Q: Which surface does this 78-residue minibinder cover on its target, a Streptococcus bacteriocin immunity protein (possibly just one domain)?

Target: MNKECHSLYRQIQLSYGNAGIRENEELSQMLLTASNQLIRSENVSLVAARLNRQLDLYLASHALKLPQAMLVLKQKLQVEAQNYRVAKVPSVMLTLFGFGKK

Starting binder: SSELKSIFEKIIKEYAASGNPDAADVKKLRELAHEAIKSGSEKAFAKLAEYARELKEKNPSNKTQAAMLLMKSVFADL

Co-folded model of the target and the binder:
């Protein structure tokens, strides 16, 4: 697995270890599905984009309610999804929305 | 586009209902987001970003962060 794939897999494992997330059946199932997709495909940007979209839908349907650990994961997903899509985000928006990983 | 405005309105509406944001803060956030969507200009995004930073300081909450991350996902699809 490449470095980004290992990094995302580890972050998903850490998030799944959070009791609040583990007890949330919908969120924990999303994490399990994403982990399996990483193992099978090793396509980090595709898995990140899919999981990020699932979290977008979750937020929209749950009144913007998401455990803090999942928000941290979502920031990482948006960075890892860059390679899957050719969206250019102005540098100010990268700072605002947590693309501060680099 | 009118679809993007509708999506942003949903996010702003949920943010407005999420805690203790001032109605004037919500109105200004809406105006800045619509201007950024309409213009696509770096200046408009800079104004939005600066104001969002002020809102995070004024109302530091999980839902403020969630709203900003969701808006970022919507912008990335532009």
């Amino acid at each position: 697995m490449n470095k980004e794939c290992h990094s995302l897999y580890r972050q998903i494992q850490l998030s799944y270890g959070n009791a609040g997330i583990r007890e949330n059946e919908e969120l924990s199932q999303m994490l399990l599905t994403a982990s399996n997709q990483l193992i099978r495909s090793e396509n980090v940007s595709l898995v990140a984009a899919r999981l990020n979209r699932q979290l977008d839908l979750y937020l929209a349907s749950h009144a913007l309610k998401l455990p803090q650990a999942m928000l941290v994961l979502k920031q990482k997903l948006q960075v890892e999804a860059q390679n899957y899509r050719v969206a250019k985000v102005p540098s100010v928006m990268l700072t605002l929305f947590g693309f501060g990983k680099k | 586009s009118s679809e993007l405005k509708s999506i942003f309105e949903k996010i702003i509406k949920e943010y407005a209902a999420s805690g203790n944001p001032d109605a004037a803060d919500v109105k200004k956030l809406r105006e800045l987001a619509h201007e950024a969507i309409k213009s696509g200009s770096e200046k408009a995004f800079a104004k939005l970003a600066e104001y969002a930073r002020e809102l995070k300081e004024k109302n530091p909450s999980n839902k403020t962060q969630a709203a900003m991350l969701l808006m970022k996902s919507v912008f990335a699809d532009l």

A: It covers a mixed polar and hydrophobic face of helices and loops, mainly using its fourth helix. The target offers nonpolar L59, L64, L71 and M93 alongside polar N52, D56, Q78 and R85. All structures and binding effects here are inferred by computation, not observed.

Q: Would A76Q/D77Q be a gain or a loss for binding?

A: A predicted gain, so this becomes the working design. In helix 4, A76 grazes the target's R85 and D77 forms a salt bridge with it. Afterwards the pose shifts: Q76 brushes the target's Q78, and Q77 lightly meets its D56 and the A87–P90 stretch. The salt bridge and several hydrogen bonds disappear, so the contacts don't readily explain the gain, and neither replacement can take sole credit.

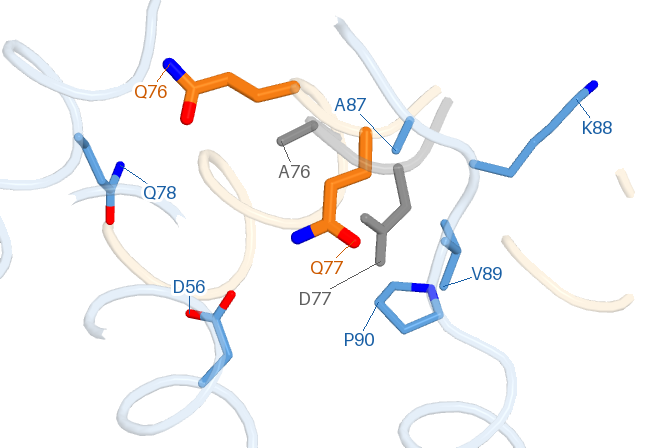
A76Q/D77Q near the target's D56, Q78 and A87–P90, with the old binder laid onto the new pose, old side chains gray, new ones orange and target residues blue. The close-ups each come from a single predicted structure, whose polar contacts are dashed; the text goes by what most predictions agree on, which may be fewer bonds.

Q: How is binding affected by S6A/Q77E?

A: Negatively, in the prediction. Position 6, in helix 1, packs on the target's F99 either way. E77 loses glutamine's light contacts and only grazes the target's S91. A negative charge may be unwelcome near the target's D56, though this pair doesn't isolate that.

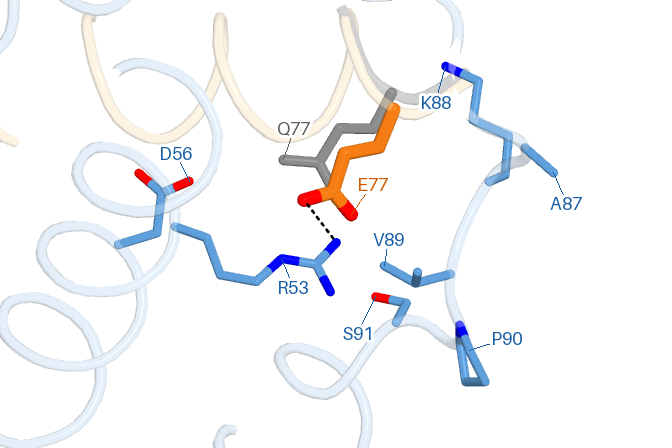
Q77E with the target's R53, D56 and A87–S91.

Q: Would ordering L69Q give me a better binder?

A: No, a worse one is expected. L69, in helix 4, lies against the target's L71, K74 and Q75. Glutamine keeps the K74 contact and hydrogen-bonds to the L71 backbone, but packs less widely. Nonpolar coverage seems worth more here than added hydrogen bonds.

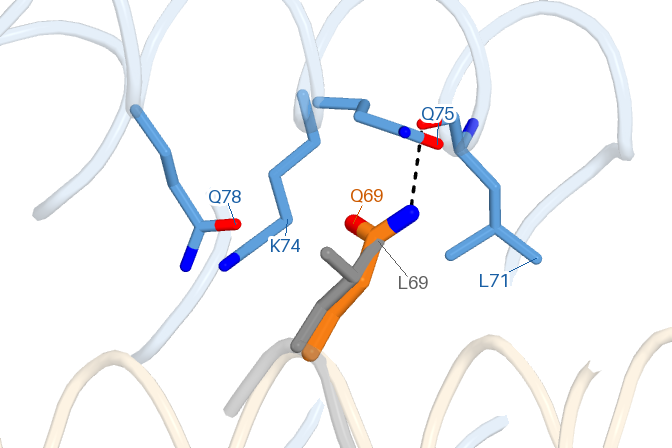
L69Q with the target's L71, K74, Q75 and Q78.

Q: If I11Y/N62Q/V74F were adopted, would it be worth keeping?

A: No, predicted binding declines sharply. The binder's I11 packs on the target's F97, while N62 and V74 in helix 4 only skim the target. With all three enlarged, no reliable pose emerges. Crowding is plausible, but the culprit is unknown.

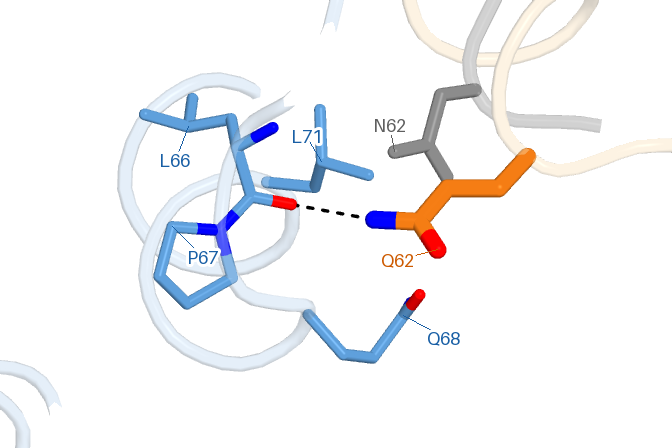
N62Q with the target's L66, P67, Q68 and L71.

Q: Does the S73K variant bind more tightly than the working design?

A: No, far less tightly, as modelled. S73, in helix 4, hydrogen-bonds to the target's N52 and D56. Lysine might seem a good partner for aspartate, yet the complex can no longer be placed confidently. The site probably lacks room for a long side chain.

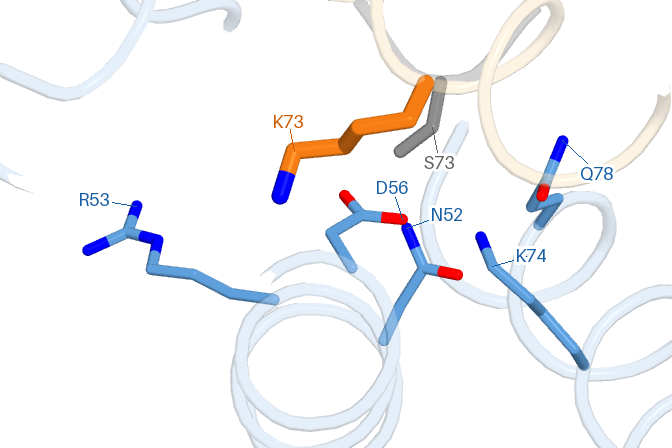
S73K laid onto the earlier pose, with the target's N52, R53, D56, K74 and Q78.

Q: Is S6A alone a gain or a loss?

A: Neither, by prediction, so it isn't kept. Alanine rests on the target's F99 as serine does, and the hydroxyl appears dispensable. That points to Q77E as the likely liability in the earlier pair.

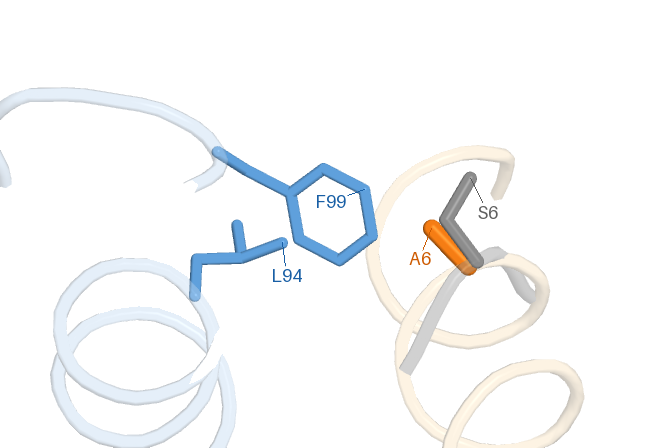
S6A with the target's L94 and F99.

Q: What does L70V do to binding?

A: It improves predicted binding and joins the working design. Both side chains pack on the target's D56 and L59 from helix 4, but the pose shifts. Helix 1 leaves the target's L94 and F97: E3 now forms a salt bridge with the target's R53, I7 meets its L57, and K10 its A60. The shorter valine may let the binder settle into this arrangement.

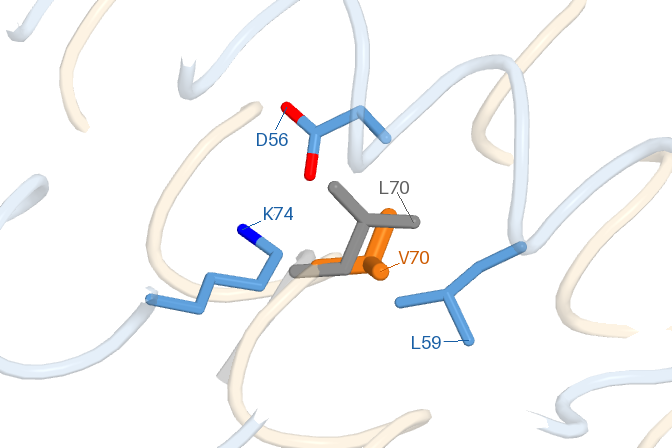
L70V with the target's D56, L59 and K74, the old binder laid onto the new pose.

Q: Would I get a better binder by ordering E3Q/Q65K/Q76F?

A: No, a much worse one is predicted. Q3 cannot keep the salt bridge to the target's R53. K65 gives up glutamine's packing on the target's L71. F76 retains contact with the target's Q82 and reaches its V89 and M93, but that doesn't rescue the combination. Any of the three could contribute.

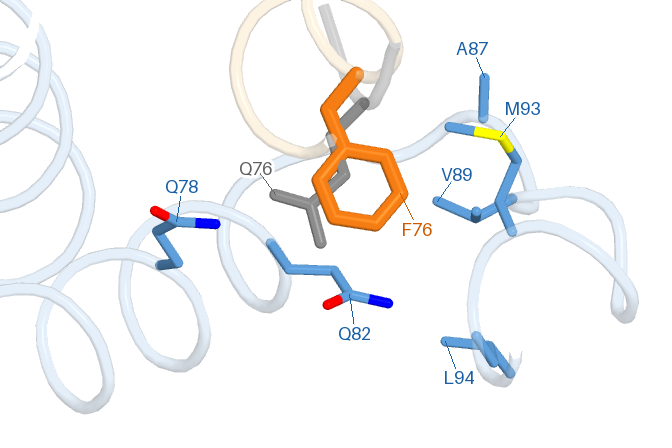
Q76F with the target's Q78, Q82, V89 and M93.

Q: Would K63V/F75M be worth adopting?

A: No, computed binding falls steeply. Both sit in helix 4. V63 still packs on the target's L64, whereas M75 loses phenylalanine's hold on the target's M93, and the pose moves. Losing the ring is a plausible cause, though it isn't isolated.

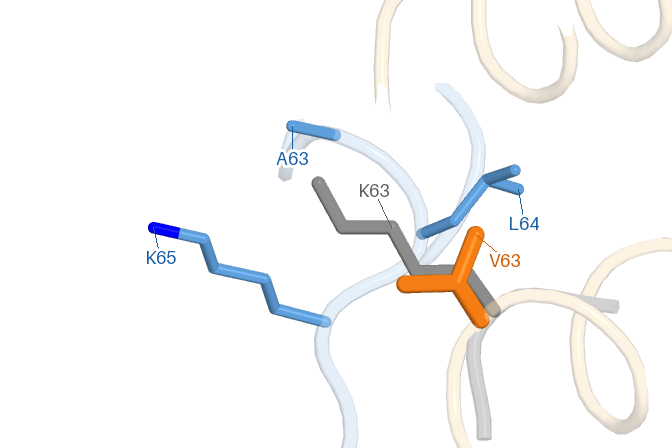
K63V with the target's A63, L64 and K65.

Q: Does K56I/K72F/L78Q bind more tightly than the working design?

A: Yes, more tightly in the model, and all three carry forward. In helix 3, K56 only grazes the target's F99, while I56 packs on its L96 and F97. In helix 4, K72 packs on the target's L94 and hydrogen-bonds to its backbone, while F72 lies against its M93 and L96. The binder's terminal Q78 adds a faint contact with the target's A87. Hydrophobic side chains plausibly suit this greasy stretch better than lysines, but the credit belongs to the set.

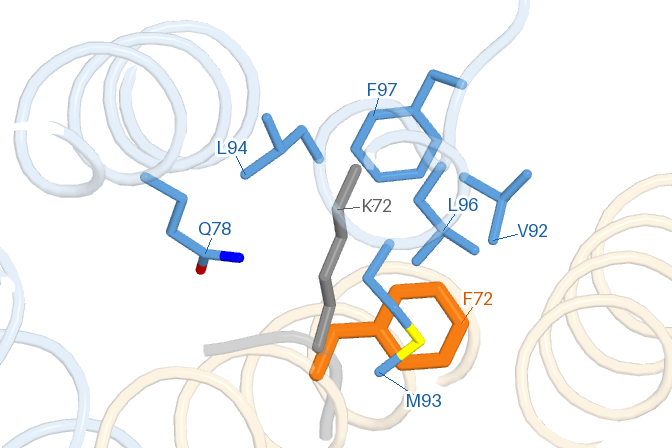
K72F with the target's M93, L94, L96 and F97.

Q: Would E14L/A52G be a gain or a loss?

A: A large predicted loss. In helix 1, position 14 moves from the target's A63 and L64 to its A60 and L64. G52, in helix 3, loses alanine's light touch on the target's L96. The binder's E3, I7 and I11 also lose contacts, suggesting that helix 1 sits less well.

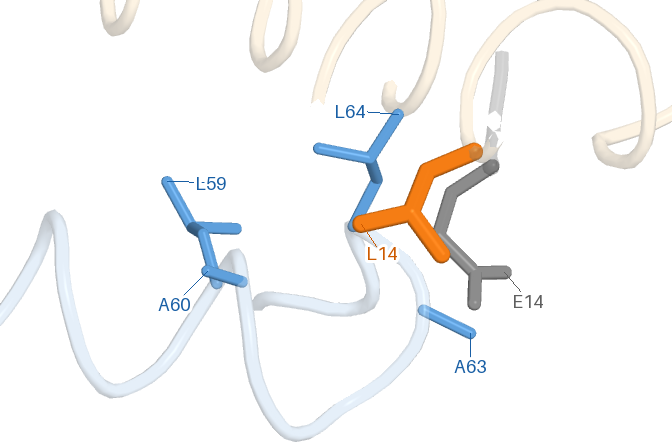
E14L with the target's L59, A60, A63 and L64.

Q: How does binding respond to E14L/K63T?

A: Negatively, as computed. L14 again meets the target's A60 and L64, and T63 packs on that L64 as lysine does. Hydrogen bonds appear elsewhere, but helix 1 loses its salt bridge and the packing of I7 and K10, which may outweigh them.

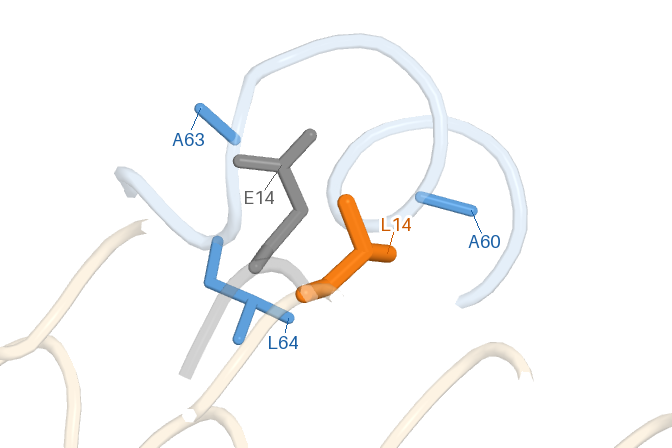
E14L with the target's A60, A63 and L64.

Q: Would ordering N62S/S73Y get me a better binder?

A: No, a far worse one is expected. Beforehand, N62 packs on the target's L71 and S73 bonds to its N52 and D56. The variant has no dependable pose. As with lysine, bulk at 73 is a likely problem, although N62S may contribute.

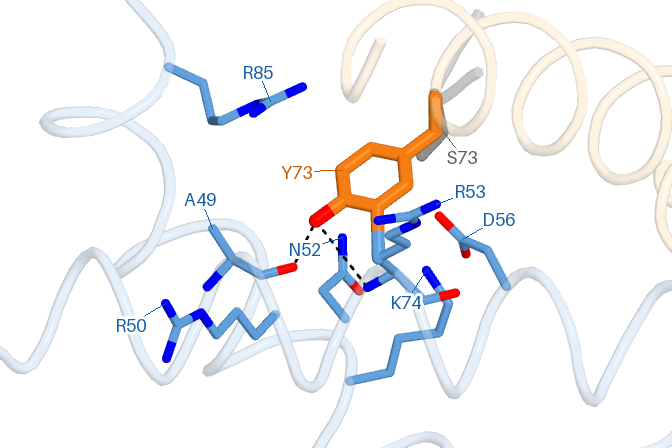
S73Y with the target's N52, R53, D56 and K74.

Q: If E14L/A52G/M71I were adopted, would it be worth keeping?

A: Not especially; predicted binding barely changes. L14 keeps the target's A63 and L64 and adds its A60, while G52 again loses its contact. The binder's position 71 has no steady target contact with either side chain, yet adding M71I offsets the large E14L/A52G loss. Helix 1 keeps its contacts this time, perhaps through altered packing within the binder, but that is uncertain.

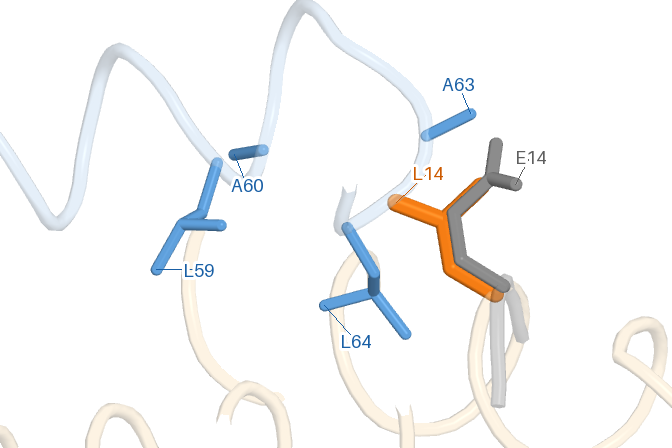
E14L with the target's L59, A60, A63 and L64.

Q: Does the I7L/E14D variant bind more tightly than the working design?

A: No, much less tightly, by prediction. I7 packs on the target's L57, and E14 on its A63 and L64. Altering the branching of one and shortening the other leaves no trustworthy pose. Helix 1 may need a close shape match, though the two effects can't be separated.

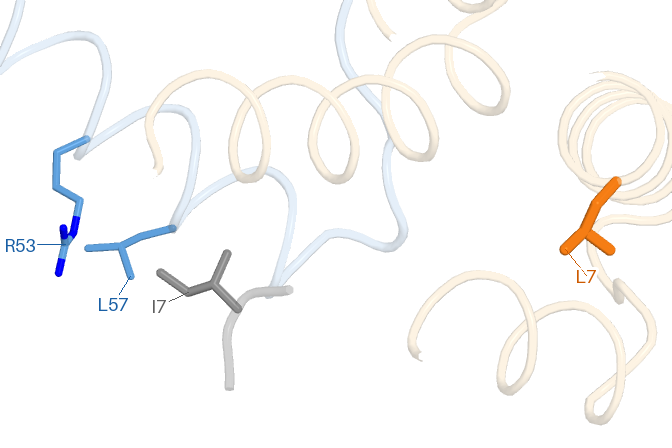
I7L laid onto the earlier pose, with the target's R53 and L57.

Q: Is S39T a gain or a loss?

A: Neither is predicted, so serine stays. This helix 2 position makes no lasting target contact with either residue, which fits the lack of effect.

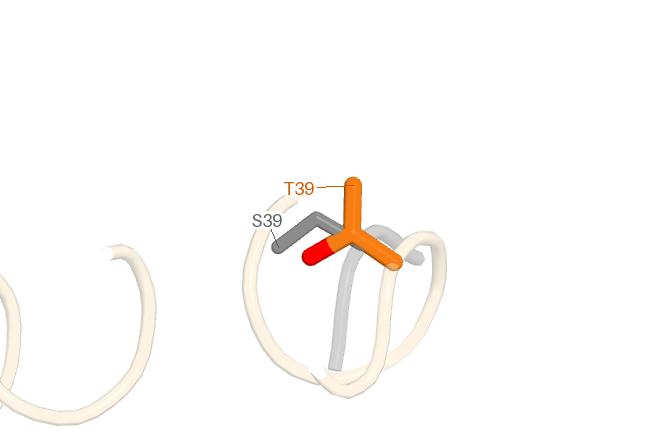
S39T, with no target residue close enough to draw.

Q: How is binding affected by Q77H?

A: Negatively, in the model. By now the binder's Q77 hydrogen-bonds to the target's R53 and D56 and packs on its R85. Histidine bonds only to R85. Glutamine's flexible amide, both donor and acceptor, seems better suited to bridging opposite charges.

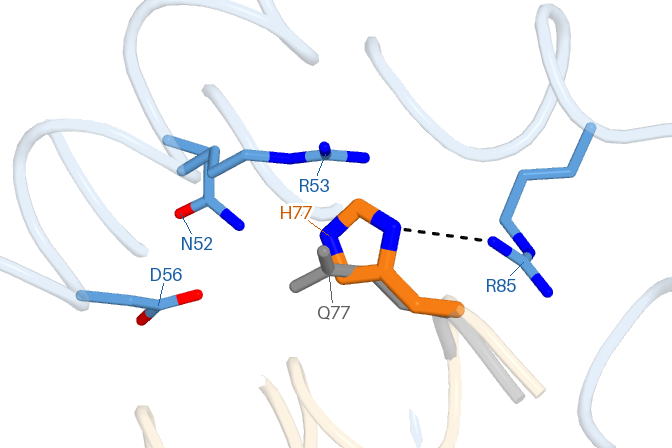
Q77H with the target's N52, R53, D56 and R85.

Q: Which design is best overall?

A: The one carrying K56I/L70V/K72F/A76Q/D77Q/L78Q. It is predicted to bind far better than the start, with a confidently modelled interface.

Final binder: SSELKSIFEKIIKEYAASGNPDAADVKKLRELAHEAIKSGSEKAFAKLAEYARELIEKNPSNKTQAAMLVMFSVFQQQ

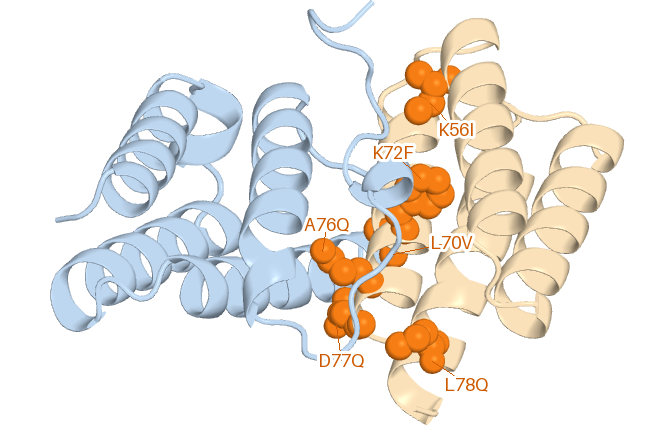
The final complex, with the target pale blue, the binder pale orange and side chains that differ from the start as orange spheres.

Q: What does this target want from a binder?

A: The predictions favor an interface centred on helix 4. They prefer nonpolar L69 against the target's L71, compact V70 against its D56 and L59, small polar S73 bonding to its N52 and D56, and neutral Q77 bridging its R53 and D56. The binder's Q76 also hydrogen-bonds to the target's Q78 and Q82.

On the flanks, the binder's I56, F72 and F75 cover the target's hydrophobic M93, L96 and F97, while E3 pairs with the target's R53 and I7, I11 and E14 pack along its L57–L64 stretch. Those preferences are less certain, since they come from contacts and combined replacements.

The predictions argue against bulk at binder position 73, glutamine at 69, histidine or probably an acid at 77, and combinations that loosen helix 1. Extra hydrogen bonds alone don't make a better candidate.